# Single swaps in a nanobody against a Vibrio protein-tyrosine-phosphatase

The target was a protein-tyrosine-phosphatase from Vibrio: MKVKGLSVLVVCTGNLCRSPMAEIILRDKIRQKRLNIQVRSAGTLKTGKTMPDDKALQALQDYGYHPMVNPVQQVTQQDFIEHDFIYAMDRTNLADLLDICPAEHKNKLALFLSKANRQEKEVPDPYRRSSEFFQRTALLIESGAVALVDSWQEQGINACNENLSQ

The starting nanobody, numbered sequentially along its chain: EVQLVESGGRLVRTGGSLRLSCAASGDGFSDYIMGWFRQAPGKEREVVAEISPGGTLPWHADFVKGRFTISRDNAKNTVYLQMNSLKPEDTAVYYCAAASGILSEGTVEHWGQGTQVTVSS

In silico complex, binder last:
Amino acid sequence: MKVKGLSVLVVCTGNLCRSPMAEIILRDKIRQKRLNIQVRSAGTLKTGKTMPDDKALQALQDYGYHPMVNPVQQVTQQDFIEHDFIYAMDRTNLADLLDICPAEHKNKLALFLSKANRQEKEVPDPYRRSSEFFQRTALLIESGAVALVDSWQEQGINACNENLSQ
Amino acid sequence: EVQLVESGGRLVRTGGSLRLSCAASGDGFSDYIMGWFRQAPGKEREVVAEISPGGTLPWHADFVKGRFTISRDNAKNTVYLQMNSLKPEDTAVYYCAAASGILSEGTVEHWGQGTQVTVSS
């Protein structure tokens, strides 16, 4: 029987800036640690856009991440079922998720920065801000991503099992 | 509670180099975004550079990019600013800061007292 991996969703308002950045950073940190974790991102609102913001992707590329992008998507009821953890980028995002989340799945919800050991728990929205602000937002998002990965390792989430076909 | 003490500010000539240090005492240094502000006489305090808590992502303001390098050593509870190719317009008091978010006056939780850097022609 194969070991089931963890599934993670990161959520901001539009799925244009913060949650795509968090997805890309988390994917890289997960790969580096060889964890059996899948990560995706979504927004609480439909924006009419199909792809993440170019400034968000450029900031990550400038920092050496490979910005593989998924199309913009809105959170659905199925997401609460399919994901083990769901992280909101700010308290407004969290409140919006709580309004639509089935009661039995509400324990999956937390702030993206919840595992960072400091007072600030929200990632500010860089939309329509300068490329400089996107770069600085990436520093904050990386700090949250590292804290999440460390938390998952402390909970005993296993590395990918390479020899399951026996 | 974190307390920050800067050192290394002095008079240097144009084109010279200088390394600022900021020693932190107390618990929690490795949890903060650390950075440097500067304030020249008659001007507003401005962000110079910041670095993520793990020390992996630095950011530098455009006016110092390529000349200044921020780094941190969490084992020593110290953040550094290496300043190369100094210009007279770099003359300012430099402040170390610990912030809970993106470095700005509103997110700084702890300030150092400042160290004077003077660049002569």
């Amino acid at each position: 029987m194969k070991v089931k991996g963890l599934s993670v969703l990161v959520v901001c308002t539009g799925n244009l800036c913060r949650s795509p950045m968090a997805e890309i950073i988390l994917r890289d940190k997960i790969r580096q640690k060889r964890l059996n974790i899948q990560v995706r991102s979504a927004g609480t609102l439909k924006t009419g856009k199909t792809m993440p913001d170019d400034k968000a992707l450029q900031a990550l590329q400038d920092y050496g991440y490979h910005p593989m992008v998924n199309p913009v998507q809105q959170v659905t009821q199925q997401d609460f079922i399919e994901h083990d953890f769901i992280y909101a980028m700010d308290r407004t995002n969290l409140a919006d998720l709580l309004d639509i989340c089935p009661a039995e799945h509400k324990n999956k919800l937390a702030l993206f920065l919840s595992k960072a050991n400091r007072q600030e728990k929200e990632v500010p929205d860089p939309y329509r801000r300068s490329s400089e602000f996107f770069q600085r937002t990436a520093l904050l998002i990386e700090s949250g991503a590292v804290a999440l990965v460390d938390s998952w390792q402390e909970q005993g989430i296993n590395a990918c099992n390479e020899n399951l076909s026996q | 509670e974190v307390q920050l003490v800067e050192s290394g500010g002095r008079l240097v000539r144009t084109g010279g180099s200088l390394r600022l240090s900021c020693a932190a005492s107390g618990d929690g240094f490795s949890d903060y975004i650390m950075g440097w502000f500067r304030q020249a006489p008659g001007k507003e305090r401005e962000v110079v550079a910041e670095i993520s808590p793990g020390g992996t992502l630095p950011w530098h303001a455009d006016f110092v990019k390529g000349r200044f390098t921020i780094s941190r050593d969490n084992a020593k509870n110290t953040v550094y600013l290496q300043m190369n190719s100094l210009k007279p317009e770099d003359t300012a008091v430099y402040y170390c800061a610990a912030a809970s978010g993106i470095l700005s006056e509103g997110t700084v939780e702890h300030w150092g007292q400042g160290t004077q850097v003077t660049v002569s022609s």

All structures and binding changes here were predicted by computation, and none was checked by measurement.

## Ile51 to Val

The way I read the prediction, Ile51 to Val was a non-event for binding. This CDR2 residue only grazed the target's Leu139, and valine, one carbon shorter, did the same. The starting design remained the running best.

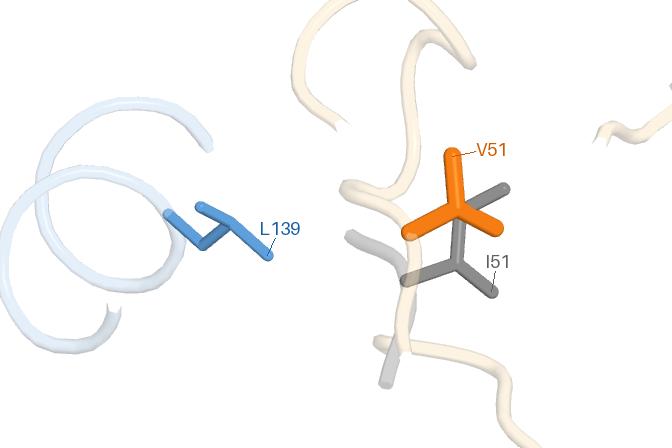
Ile51 to Val beside target Leu139, with the old side chain gray, the new one orange and the target's residues blue. Dashes in these pictures mark polar contacts in a single prediction; a bond that most other predictions lack is treated as absent in the text.

## Ser52 to Arg

The Ser52 to Arg swap sharply reduced predicted affinity. In CDR2, serine had rested against the target's Leu139 and hydrogen-bonded to its Glu142. Arginine could in principle pair with a glutamate, but this mutant could not be placed reliably on the target. I suspect the long side chain lacked room.

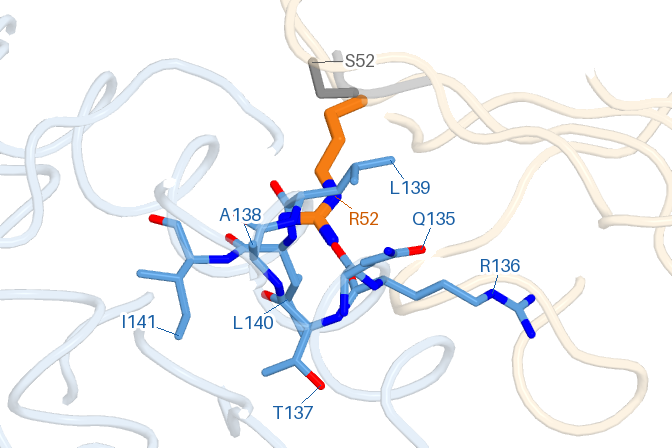
Ser52 to Arg, laid onto the earlier design's pose, with target residues Gln135 through Ile141.

## Gly101 to Thr

The Gly101 to Thr mutant, modelled against the target, showed a large gain in affinity. In CDR3, glycine had only brushed the target's Glu120 and Leu140, whereas threonine settled against Glu120. A compact, branched side chain probably filled some space and may have steadied the loop. The binder's Ile102 lost contact with target Pro124 and Leu140, yet this mutant became the running best.

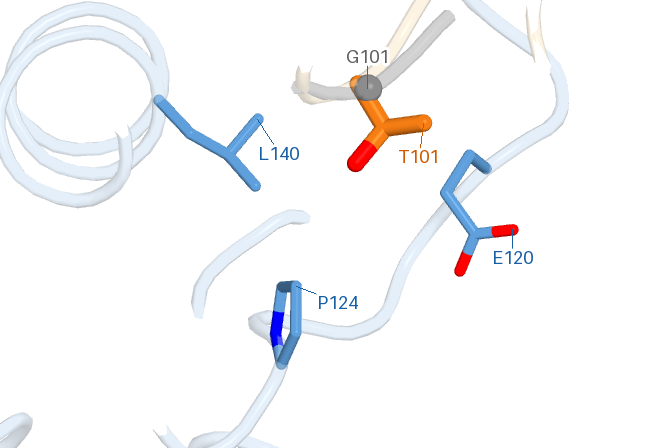
Gly101 to Thr, with target Glu120, Pro124 and Leu140.

## Trp59 to Leu

Against the running best, Trp59 to Leu was predicted to bind far more weakly. The CDR2 tryptophan had lain across Glu132, Gln135, Arg136 and Leu139 on a target helix and hydrogen-bonded to Gln135. The mutant gave no dependable complex. Leucine is hydrophobic too, but it lacks the broad ring and its hydrogen-bond donor, either of which may have mattered.

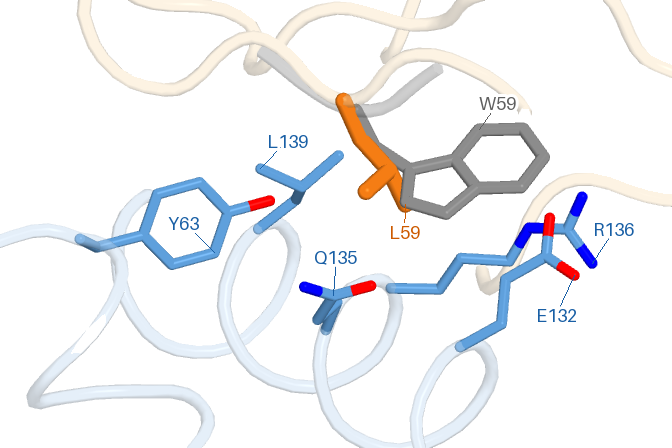
Trp59 to Leu, with target Tyr63, Glu132, Gln135, Arg136 and Leu139.

## Ser100 to Gly

With Ser100 to Gly, the computed interaction was essentially unaffected. The CDR3 serine had sat against Arg118 and Glu120 in a target loop, while glycine only skimmed the target's Arg118 and Leu140. The serine side chain apparently contributed little, but with nothing gained, the swap was not kept.

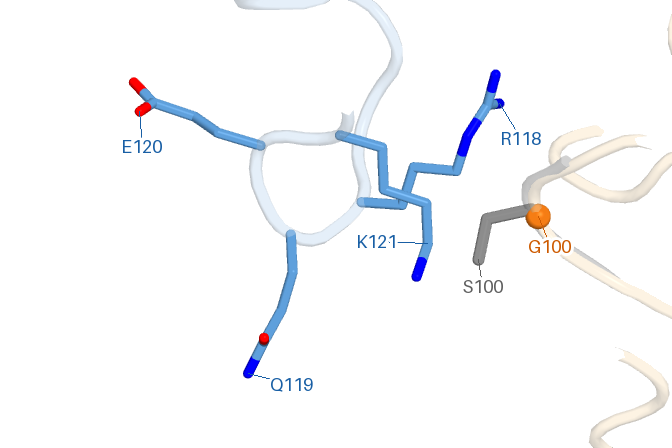
Ser100 to Gly, with target Arg118, Gln119, Glu120 and Lys121.

## Trp59 to Asp

As I see it, Trp59 to Asp was a heavy loss for predicted binding. Aspartate might have paired with the target's Arg136, but no trustworthy bound arrangement emerged. A short, charged side chain presumably could not cover the stretch of helix that tryptophan had spanned.

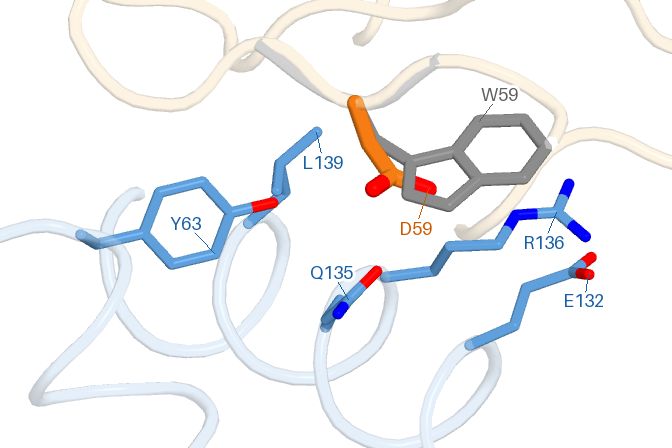
Trp59 to Asp, overlaid on the earlier design's pose, with target Glu132, Gln135, Arg136 and Leu139.

## Thr101 to Leu

The Thr101 to Leu swap greatly lowered modelled affinity. Threonine had nestled against the target's Glu120, and the mutant's placement was too uncertain to assign new contacts. Leucine is larger and has no hydroxyl, so my inference is that it fitted poorly beside this polar target loop.

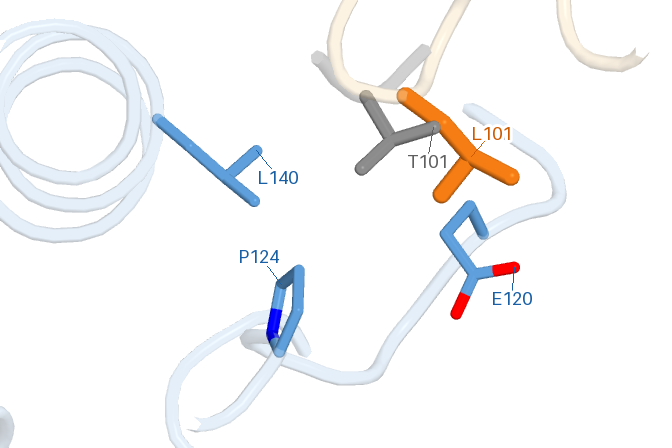
Thr101 to Leu, laid onto the earlier design's pose, with target Glu120, Pro124 and Leu140.

## Thr101 to Lys

Modelled against the target, Thr101 to Lys showed a large loss in affinity. Lysine kept threonine's contact with target Glu120 and even added a salt bridge to it, so the contacts did not explain the result. Ordering and partly desolvating a long, charged chain may have cost more than the pairing returned. Thr101 stayed.

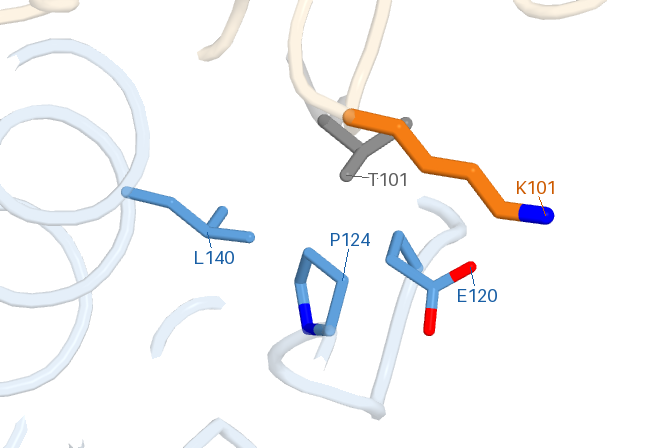
Thr101 to Lys, with target Glu120, Pro124 and Leu140.

## Ser52 to Asn

Ser52 to Asn came out far weaker than the running best in the prediction. Like serine, asparagine touched the target's Leu139 and hydrogen-bonded to its Glu142. Around it, however, the binder's Thr56 lost its hydrogen bond to Glu142, and the binder's Trp59 lost contact with Leu139.

The binder's Asp62 also met target Glu132, gaining a backbone hydrogen bond but bringing like charges together. Even a modest increase in size at position 52 seemed to disturb the surrounding fit.

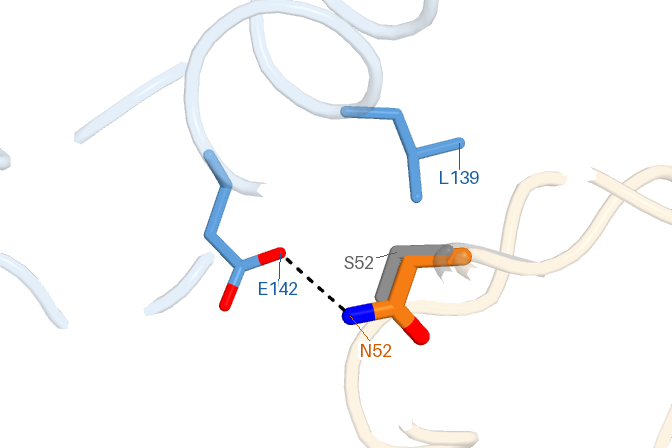
Ser52 to Asn, with target Leu139 and Glu142.

## Ile102 to Tyr

With Ile102 to Tyr, the modelled interaction was strongly disfavoured. This CDR3 isoleucine had tucked against Phe133, Arg136 and Thr137 on the target helix. The mutant had no convincing binding position, which suggested that a long, rigid aromatic side chain could not occupy the same space.

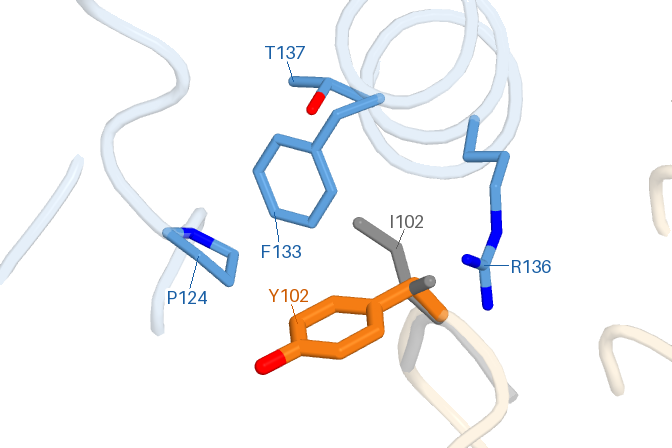
Ile102 to Tyr, with target Pro124, Phe133, Arg136 and Thr137.

## Asp31 to Gln

To my eye, Asp31 to Gln was a loss for predicted binding. The CDR1 aspartate had contacted the target's Asn117 and Arg118, with a hydrogen bond to the former and a backbone hydrogen bond with the latter. Glutamine hardly touched either, and the binder's Trp59 lost its hydrogen bond to target Gln135. Aspartate's shorter reach or negative charge probably suited this loop better.

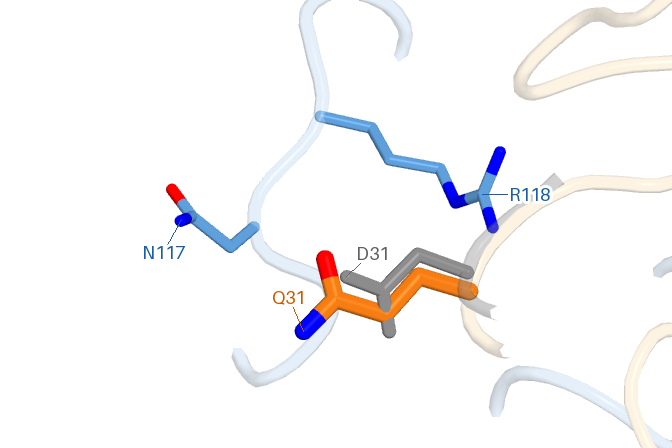
Asp31 to Gln, with target Asn117 and Arg118.

## Trp59 to Glu

The Trp59 to Glu swap cut predicted affinity steeply. Glutamate reaches farther than aspartate, but again no reliable complex was found. Leucine had also fared badly, so charge alone was an unlikely cause. The common factor was losing the large ring that covered the target helix from Glu132 to Leu139.

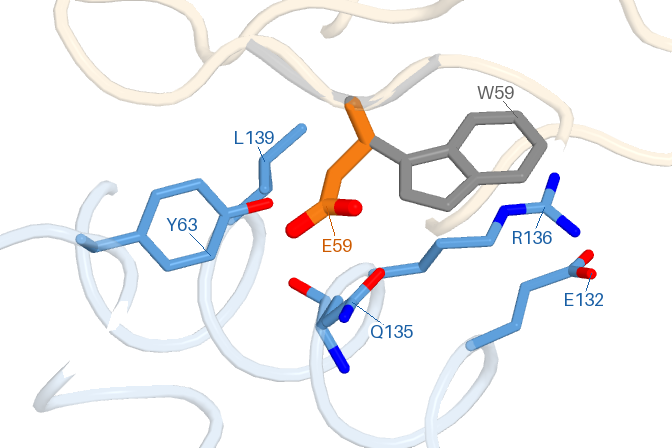
Trp59 to Glu, overlaid on the earlier design's pose, with target Glu132, Gln135, Arg136 and Leu139.

## Ser100 to Arg

The Ser100 to Arg mutant, assessed against the target, showed a loss in computed affinity. Serine's contacts with target Arg118 and Glu120 gave way to contact with Gln119, and no salt bridge to Glu120 appeared. Since glycine had been tolerated, I would blame added bulk, or positive charge near Arg118, before the missing hydroxyl.

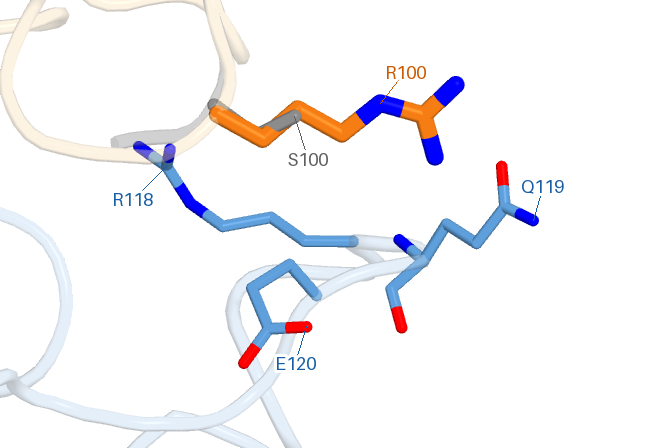
Ser100 to Arg, with target Arg118, Gln119 and Glu120.

## Pro58 to Ile

Pro58 to Ile and the running best were about equivalent in predicted binding. This CDR2 position kept its backbone hydrogen bond with target Tyr63, which evidently did not require proline.

Elsewhere, the binder's Ser100 gained a hydrogen bond to the backbone of target Gln119, and the binder's Ile102 regained target Pro124 and Leu140. In exchange, the binder's Glu50 and Trp59 lost contact with target Leu139, and its Ser52 lost the hydrogen bond to target Glu142. These shifts may have cancelled out, and proline stayed.

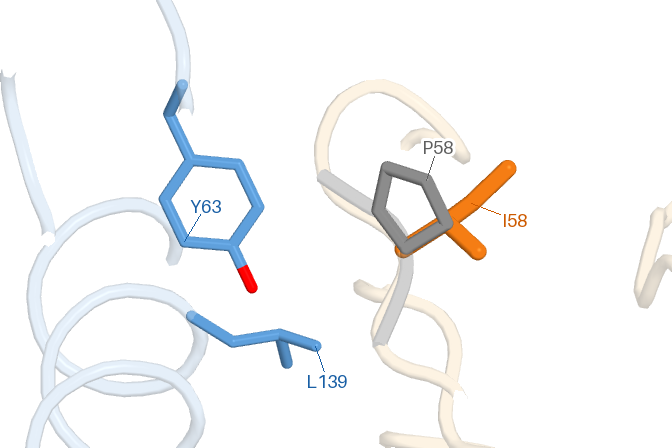
Pro58 to Ile, with target Tyr63 and Leu139.

## Leu57 to Asp

With Leu57 to Asp, interaction with the target was predicted to be heavily disfavoured. The CDR2 leucine had lodged among the target's Tyr63, Tyr65, Leu139 and Glu142, and the mutant could not be positioned with any certainty. Aspartate would likely both forfeit hydrophobic contact and put a negative charge beside Glu142.

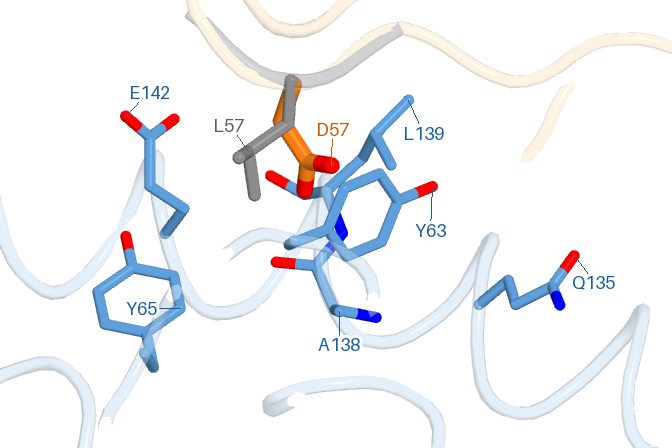
Leu57 to Asp, laid onto the earlier design's pose, with target Tyr63, Tyr65, Leu139 and Glu142.

## Leu103 to Pro

The Leu103 to Pro swap severely reduced expected affinity. This CDR3 residue had made a backbone hydrogen bond with the target's Arg136, and the mutant yielded no credible complex. Proline has no backbone NH and restricts the chain's angles, so it may have broken that bond or bent the loop.

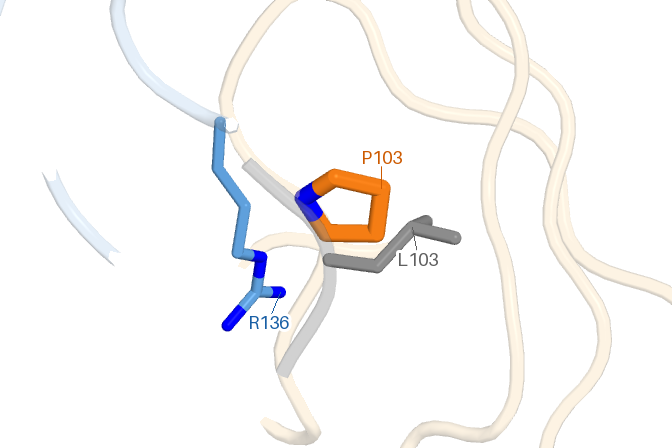
Leu103 to Pro, with target Arg136.

## Ile102 to Trp

Modelled against the target, Ile102 to Trp gave a large drop in affinity. Isoleucine had fitted against target Phe133, Arg136 and Thr137, whereas tryptophan left the binding geometry unresolved. Together with the tyrosine result, this pointed to a site where shape mattered more than extra hydrophobic surface.

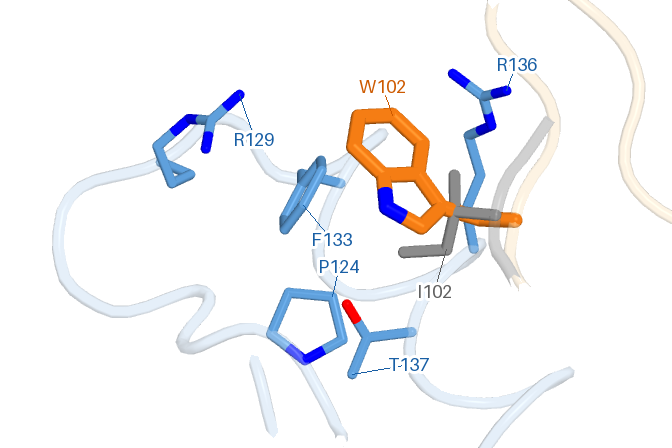
Ile102 to Trp, overlaid on the earlier design's pose, with target Pro124, Arg129, Phe133, Arg136 and Thr137.

## Gly54 to Ser

The way I read the model, Gly54 to Ser was a gain for predicted binding. The CDR2 glycine had made no consistent target contact, while serine hydrogen-bonded to the target's Glu142. The binder's Thr56 lost its own bond to that glutamate, so serine may simply have been the better-placed partner. This mutant became the running best.

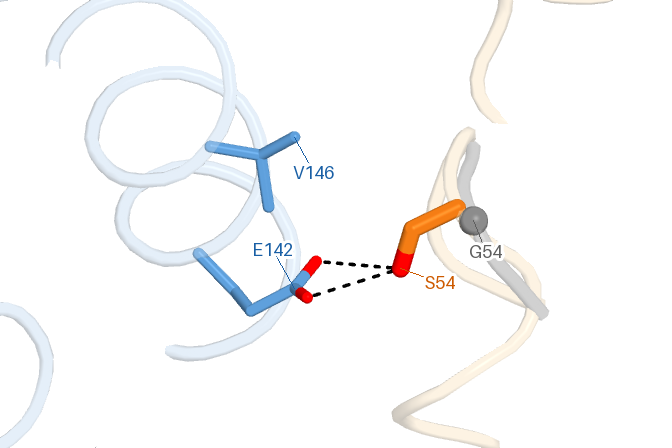
Gly54 to Ser, with target Glu142 and Val146.

## The overall best and what the predictions favoured

The best design carried Gly101 to Thr and Gly54 to Ser. It had a confidently modelled interface and ranked far above the start in predicted binding.

Its sequence: EVQLVESGGRLVRTGGSLRLSCAASGDGFSDYIMGWFRQAPGKEREVVAEISPSGTLPWHADFVKGRFTISRDNAKNTVYLQMNSLKPEDTAVYYCAAASTILSEGTVEHWGQGTQVTVSS

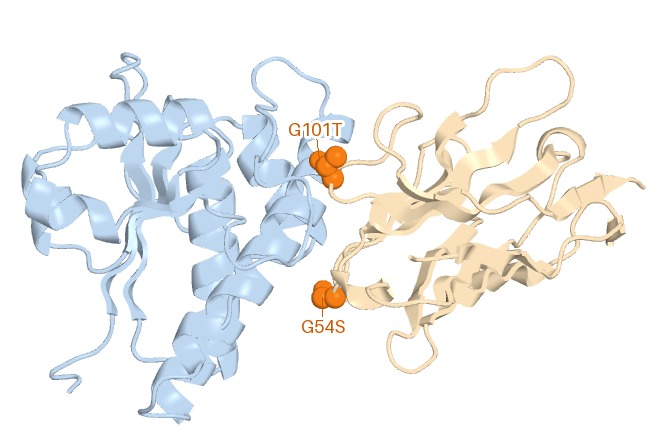
The whole final complex, with the target pale blue, the binder pale orange and the changed side chains, Ser54 and Thr101, as orange spheres.

The predictions favoured a binder that covered the target helix around Arg136 and Leu139 with well-fitted hydrophobic side chains: a broad tryptophan at 59, a leucine at 57 and a compact isoleucine at 102. The binder's Glu50 formed a salt bridge with target Arg136, and its Ile33 and Pro53 also touched the helix, though these were never varied.

Around that core, short polar side chains did best. The binder's Ser52 and Ser54 hydrogen-bonded to target Glu142, its Thr101 rested on target Glu120, and its Asp31 engaged target Asn117. Valine at binder position 51, isoleucine at 58 and glycine at 100 made little difference.

The changes to avoid in the binder, by these predictions, were longer side chains at 31, 52, 100 and 101, large aromatics at 102, acids at 57 or 59, a smaller hydrophobic residue at 59, and proline at 103. Fit appeared to count for more than charge pairing, since even a new salt bridge did not rescue lysine at 101.